# A nanobody against a Bacteroides protein

The target was the large polyvalent protein-associated domain-containing protein from Bacteroides.

Target sequence: MKKEQIDWQAYRKELLSSLSNERLWSLGCPSGENFHLENIADLEDEIAAIDRGDFDMILEKHEEFPELFDDCLLSDSDFPTTISNNPGEN

Starting nanobody, numbered sequentially rather than by an antibody scheme: QVQLVESGGGLVQVGGSLRLSCVVSGSFSSRARMGWYRQAPGKRREMVADINGDGNAGYAGSVKGRFTISRDNAKKTSYLQMNNVKPEDTGVYYCRLSLSREYWGQGTQVTVSS

Predicted structure:
Amino acid sequence: MKKEQIDWQAYRKELLSSLSNERLWSLGCPSGENFHLENIADLEDEIAAIDRGDFDMILEKHEEFPELFDDCLLSDSDFPTTISNNPGEN
Amino acid sequence: QVQLVESGGGLVQVGGSLRLSCVVSGSFSSRARMGWYRQAPGKRREMVADINGDGNAGYAGSVKGRFTISRDNAKKTSYLQMNNVKPEDTGVYYCRLSLSREYWGQGTQVTVSS
């Protein structure tokens, strides 16, 4: 997976969503608190890596699971090369 | 795209047993954590059980000794064996896959009847 193909702000948004959930469950379940704290730390590390531009750390961490980014990819529709359809012999 | 599909939910009598399954479609990392959460009407979703990539499991106190989580990485599947079920086990059970970000299934209803 090439880092130029990934919408890193979309991926960051997914990490923030997971972080919010981990923090919520950490507050509501003291017996699981240490478990959630590890997840929180991992998420914060990746968010910080995005913010400093260290995308290679994230790609190396997840090299065996490239589908992690499947819904966070840049596409040709994000970079349109043509004007709106003009269907007529006008 | 990663998708999780739960199955095995339904009606079970108090003291009975039920086995839930969660199959991951797409690529699957053995490092991912797999877990089960549940939600009853009017309550927050709570963790039930979790299992890490090394096979170490954790349980909520309310289910410890009654429920067992396991995983089969070759089948991309986690299992929740529910034994000696109680009325308070009623709810929608959600599978969770976590590898930095999280993925959720749609949920499967478990109803414990007396």

All structures and effects on binding were computed, not measured.

## CDR3 positions 102 and 103, with CDR1 and CDR2

The first mutant combined R to G at position 31 with E to K at position 102, and was predicted to underperform the starting design. In CDR1, R31 had only grazed target K61, whereas E102 in CDR3 had hydrogen bonded to target N21 and, through its backbone, to S18. The mutant could not be placed reliably, and neither mutation could be blamed alone.

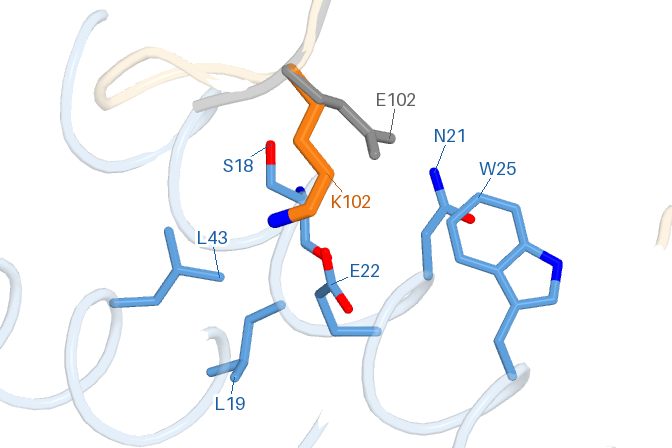
E to K at position 102, overlaid on the earlier pose near target S18, N21 and E22, with the old side chain gray, the new one orange and target residues blue. Each close-up shows one of several predicted models, with close polar atoms joined by dashes; the text counts only contacts that most of the models share.

Introducing F to W at position 28 and Y to D at position 103 gave a steep decline in predicted binding. Binder F28 had merely brushed target F65, while Y103 had rested on target L68 and hydrogen bonded to its backbone. No dependable pose emerged. An acid would plausibly suit that leucine poorly, although the bulkier tryptophan may also have contributed.

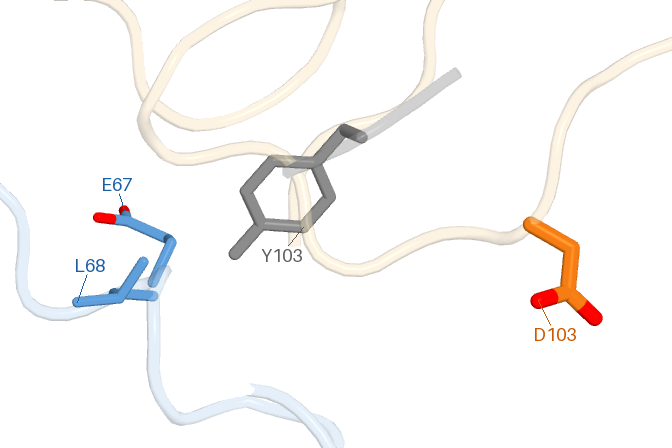
Y to D at position 103, overlaid on the earlier pose beside target E67 and L68.

Under D to N at position 50 and E to R at position 102, computed affinity fell sharply. In CDR2, D50 had lain against target F35, and E102 had engaged target S18 and N21. The new arrangement was uncertain. Another loss with a basic residue at 102 cast suspicion on that charge, but each had come with a second mutation, and the starting design remained the best so far.

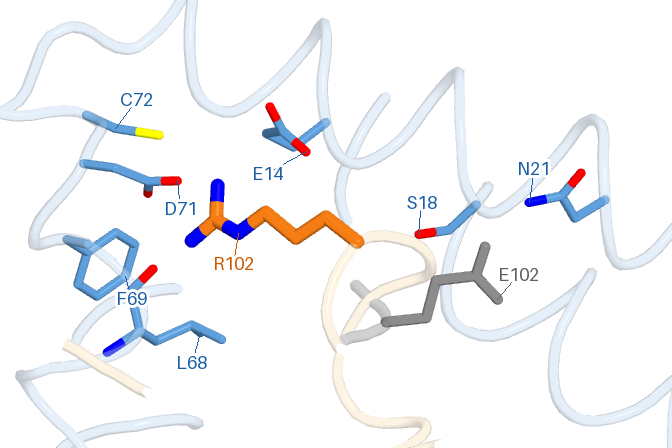
E to R at position 102, overlaid on the earlier pose near target E14, S18, N21 and D71.

## CDR2 and target F35

A to T at position 57 with G to A at position 58 was worth a look, because it improved predicted binding. Neither original residue had kept a steady contact. Now A58 packed against target F35 and T57 skimmed it, while binder N52 and N56 also met the ring and R33 left it for a salt bridge with target D42. The added methyl at 58 may have helped cover the phenylalanine, though it was not tested alone. Both mutations were carried forward.

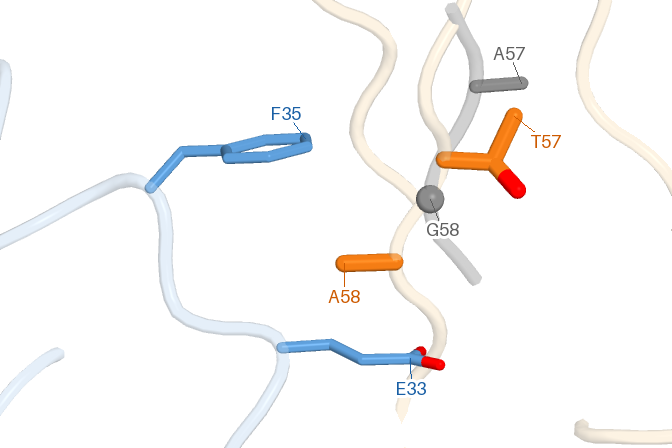
A to T at position 57 and G to A at position 58, with target E33 and F35.

## Around target F65

With S to Y at position 27, the modelled binder underperformed the best design so far. This CDR1 serine had touched target F65 and hydrogen bonded to E67 through both side chain and backbone. Tyrosine leaned on both residues but lost those bonds, and binder Q1 lost its backbone bond to target D70. Extra bulk apparently did not repay the lost polar contacts.

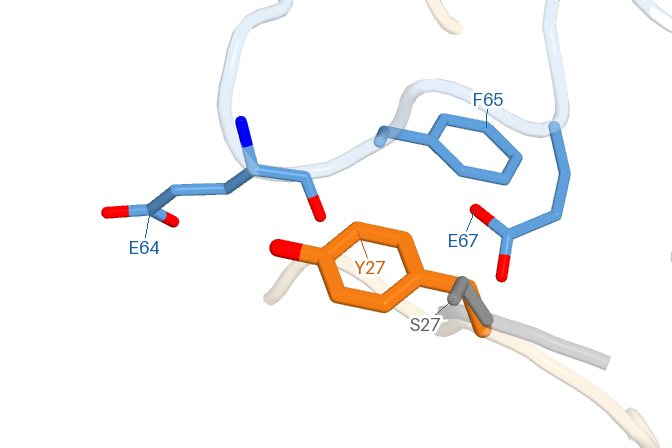
S to Y at position 27, with target E64, F65 and E67.

Introducing L to S at position 99 brought a decline in computed binding. The CDR3 leucine had packed against target H62 and F65, whereas serine hardly reached L43, F65 and L68. Contacts shifted along the loop too, with binder Y103 moving its packing from target L68 to F65. Serine was probably too short to fill this site.

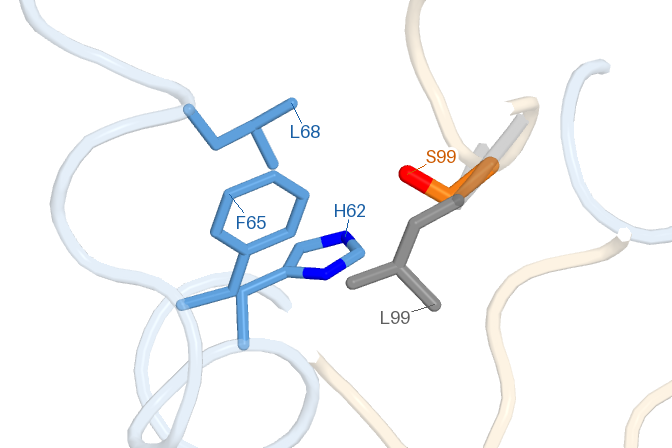
L to S at position 99, with target H62, F65 and L68.

## CDR3 against the target's helices

Under R to S at position 101, predicted affinity dropped a long way. The arginine had lain along target Y11, E14 and L68, formed salt bridges with E14 and D71, and hydrogen bonded to the L68 backbone. The mutant had no trustworthy pose, presumably because serine offered neither the reach nor the charge for this acidic pocket.

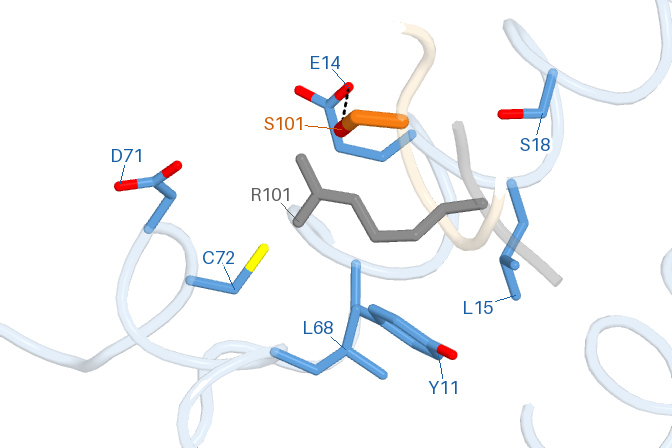
R to S at position 101, with target Y11, E14, L68 and D71.

R to D at position 101 deserved a look, because it severely impaired modelled binding. Again the complex could not be modelled with confidence. In the old arrangement, a short acid would have faced target E14 and D71, likely turning the arginine's attraction into repulsion.

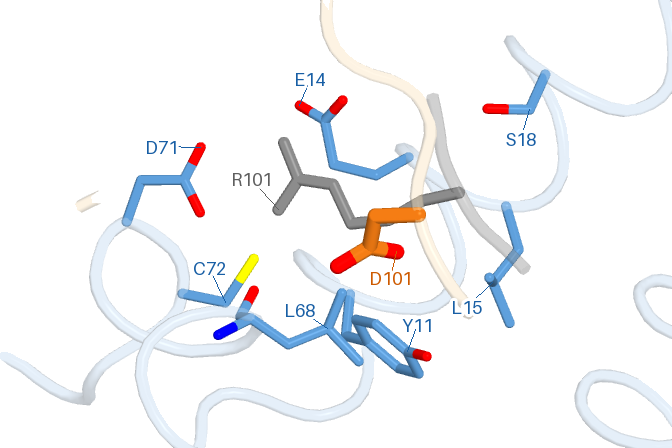
R to D at position 101, overlaid on the earlier pose among target Y11, E14, L68 and D71.

The mutant with S to F at position 98 was predicted to outperform the best design so far. Serine had scarcely reached target E22 and N39, but the ring packed against both and against L43, suggesting that it filled unused space between helices. The backbone hydrogen bond to target S18 passed from binder E102 to S100, and framework R45 settled against target W25. The mutation was kept.

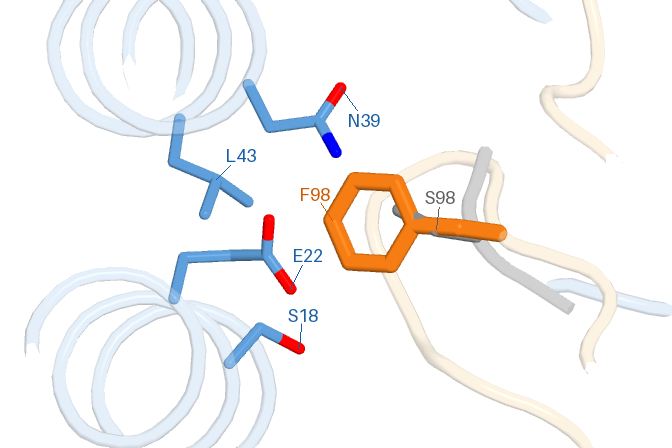
S to F at position 98, with target E22, N39 and L43.

Introducing L to K at position 99 yielded an improvement in predicted binding. Leucine had offered only packing, against target H62 and F65. Lysine stayed on F65 while hydrogen bonding to H62 and the backbone of target K61. Its hydrocarbon stem seemingly stood in for leucine while its amine reached polar partners, and it joined the design.

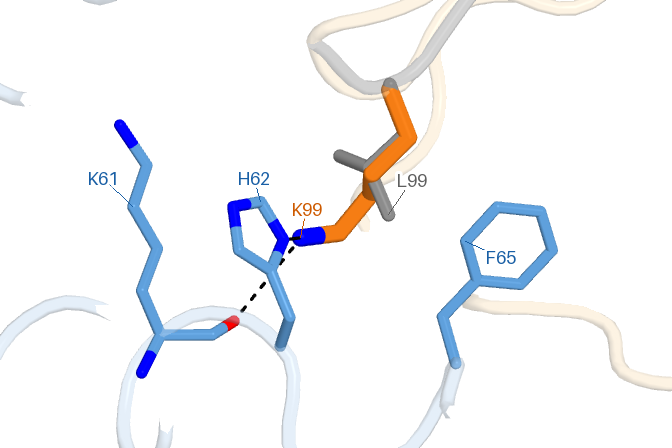
L to K at position 99, with target K61, H62 and F65.

Under R to K at position 101, computed affinity went up. Lysine preserved the packing against target E14 and L68 and the hydrogen bond to the L68 backbone, but in this model lacked arginine's salt bridges to E14 and D71. The contacts therefore did not explain the gain. K101 was carried forward.

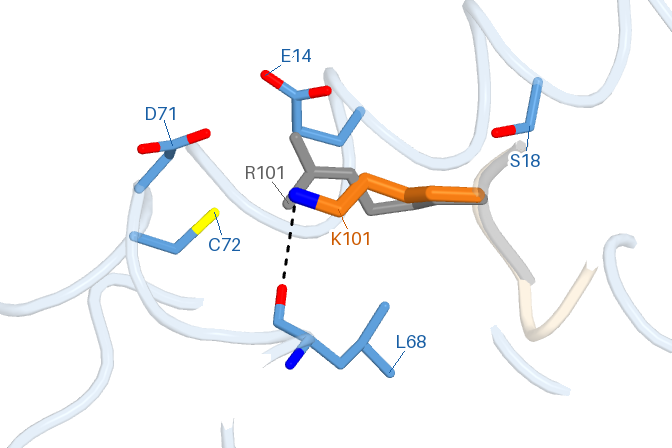
R to K at position 101, with target E14, L68 and D71.

K to Y at position 101 merited attention, because it greatly weakened predicted binding. Lysine had fitted against target E14 and L68, while the tyrosine mutant found no convincing pose. Taken with serine and aspartate, this suggested that size was not enough, and that the pocket preferred a flexible chain with a positive tip.

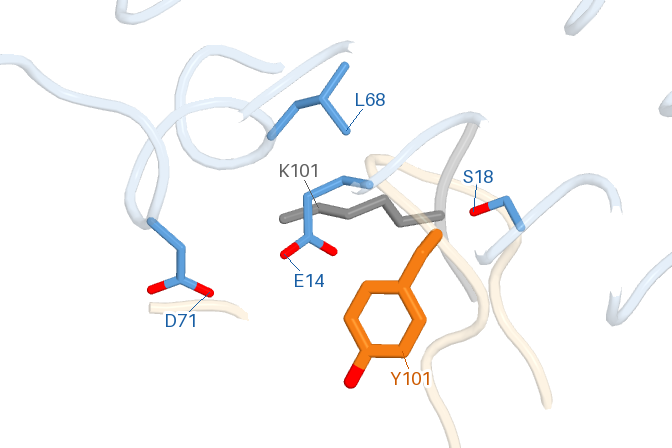
K to Y at position 101, overlaid on the earlier pose near target E14, L68 and D71.

## CDR2, CDR1 and the base of CDR3

With N to S at position 56, the modelled binder performed like the best design so far. In this comparison either CDR2 residue only brushed target F35. Nearby changes may have cancelled out: binder M47 and A58 gained packing against target N34, while binder R33 lost a salt bridge to target E38 and Y37 a hydrogen bond to target H36. Asparagine stayed.

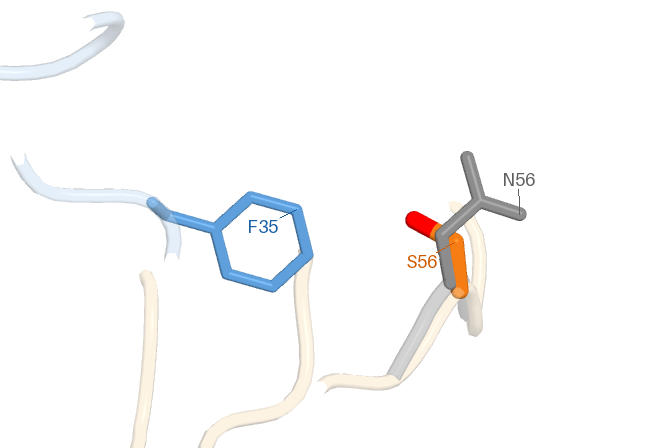
N to S at position 56, with target F35.

Introducing S to G at position 27 and L to P at position 97 produced a large decline in predicted binding. Glycine gave up serine's hydrogen bonds to target E67 and its firm contact with F65, and proline lost leucine's packing against that same ring. Glycine can loosen a loop, and proline restricts the backbone and removes an amide hydrogen, so either might have disturbed the binding surface.

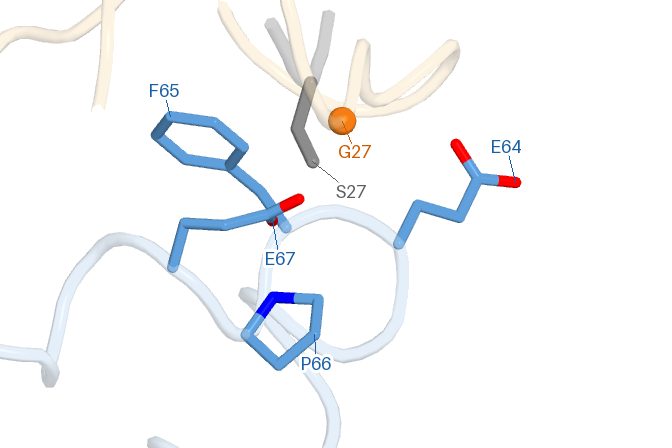
S to G at position 27, with target E64, F65 and E67.

## Along the CDR3 loop

Under F to Y at position 98, predicted affinity rose. Phenylalanine had contacted target E22, N39 and L43, but tyrosine retained only N39 and showed no new hydrogen bond. Over in CDR1, S29 gained a hydrogen bond to target E64 and packing against F65, although S27 lost its backbone bond to target E67. The local contacts left the gain unexplained, but the binder may have settled differently. Y98 was adopted.

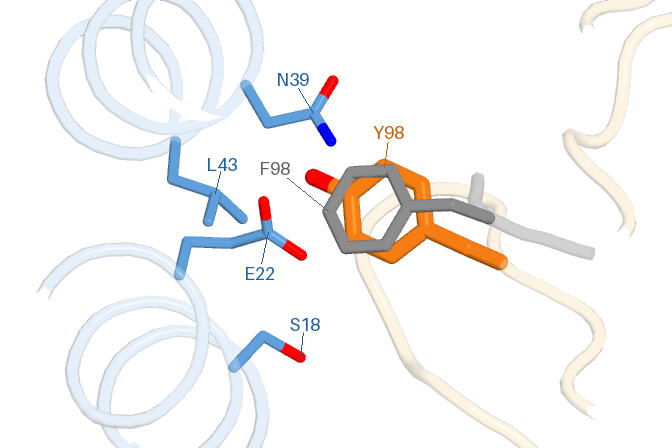
F to Y at position 98, with target E22, N39 and L43.

E to T at position 102 was worth examining, because it impaired computed binding. Glutamate had hydrogen bonded to target N21 while sitting close to the like charge of target E22. Threonine removed that repulsion but also the bond, and only grazed target S18. Reaching N21 apparently mattered more than relieving the charge.

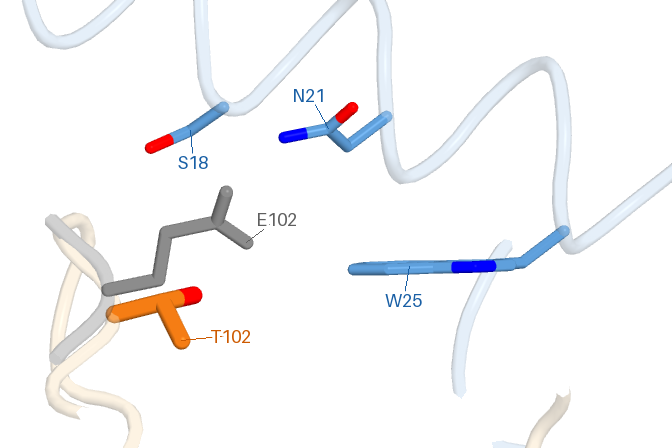
E to T at position 102, with target S18, N21 and W25.

The mutant with K to N at position 99 was predicted to fall far short of the best design so far. Asparagine still touched target F65, but lost the hydrogen bonds to K61 and H62 and a salt bridge that lysine had by then formed with E64. Binder R31 also let go of target E64. A short neutral amide seemed unable to replace lysine's reach and charge.

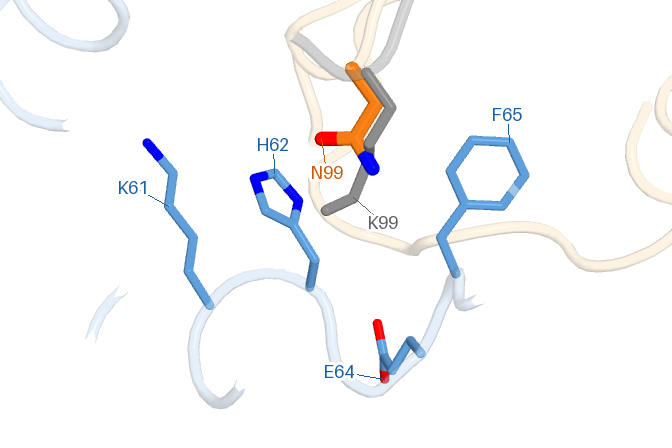
K to N at position 99, with target K61, H62, E64 and F65.

Introducing K to R at position 101 led to a decline in modelled binding. Here both residues packed against target Y11, E14 and L68, bonded to the L68 backbone and paired with D71, and arginine added a salt bridge to E14. The contacts again gave no explanation, but the preference for lysine had held in both directions.

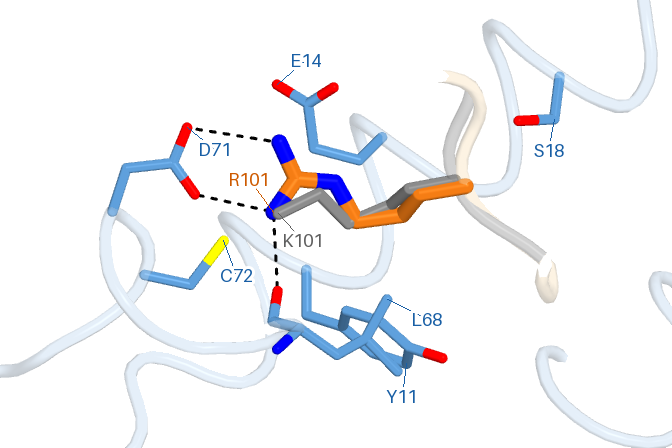
K to R at position 101, with target Y11, E14, L68 and D71.

## The whole interface

The best design overall carried A to T at position 57, G to A at 58, S to Y at 98, L to K at 99 and R to K at 101. It was predicted to bind far better than the start, with a confidently modelled interface.

Final sequence: QVQLVESGGGLVQVGGSLRLSCVVSGSFSSRARMGWYRQAPGKRREMVADINGDGNTAYAGSVKGRFTISRDNAKKTSYLQMNNVKPEDTGVYYCRLYKSKEYWGQGTQVTVSS

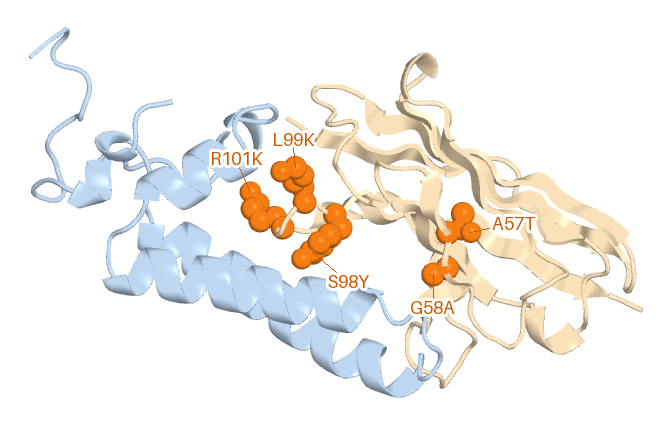
The final complex, with the target pale blue, the binder pale orange and side chains that differ from the start as orange spheres.

The predictions favored an interface carried by CDR3, with long, positive side chains where the target mixed hydrophobic and acidic residues. Lysine did best both at binder position 101, among target Y11, E14, L68 and D71, and at 99, beside target H62, E64 and F65. Position 98 favored an aromatic ring against target N39, tyrosine over phenylalanine, and 102 favored glutamate reaching target N21.

Around that core, the favored design kept a small hydrogen-bonding serine at 27 for target E67 and a tyrosine at 103 on target L68. It covered target F35 with binder R33, M47, D50 and A58. Binder Y37, R96 and W104 lay against target W25, with R96 also pairing with target E22, though these were never varied.

The predictions argued most strongly against losing the positive charge at 101 or putting asparagine at 99, and also against serine at 99, tyrosine at 27 and threonine at 102. Basic residues at 102, aspartate at 103, glycine at 27 and proline at 97 also looked unfavorable, but less certainly, since each appeared only alongside another mutation.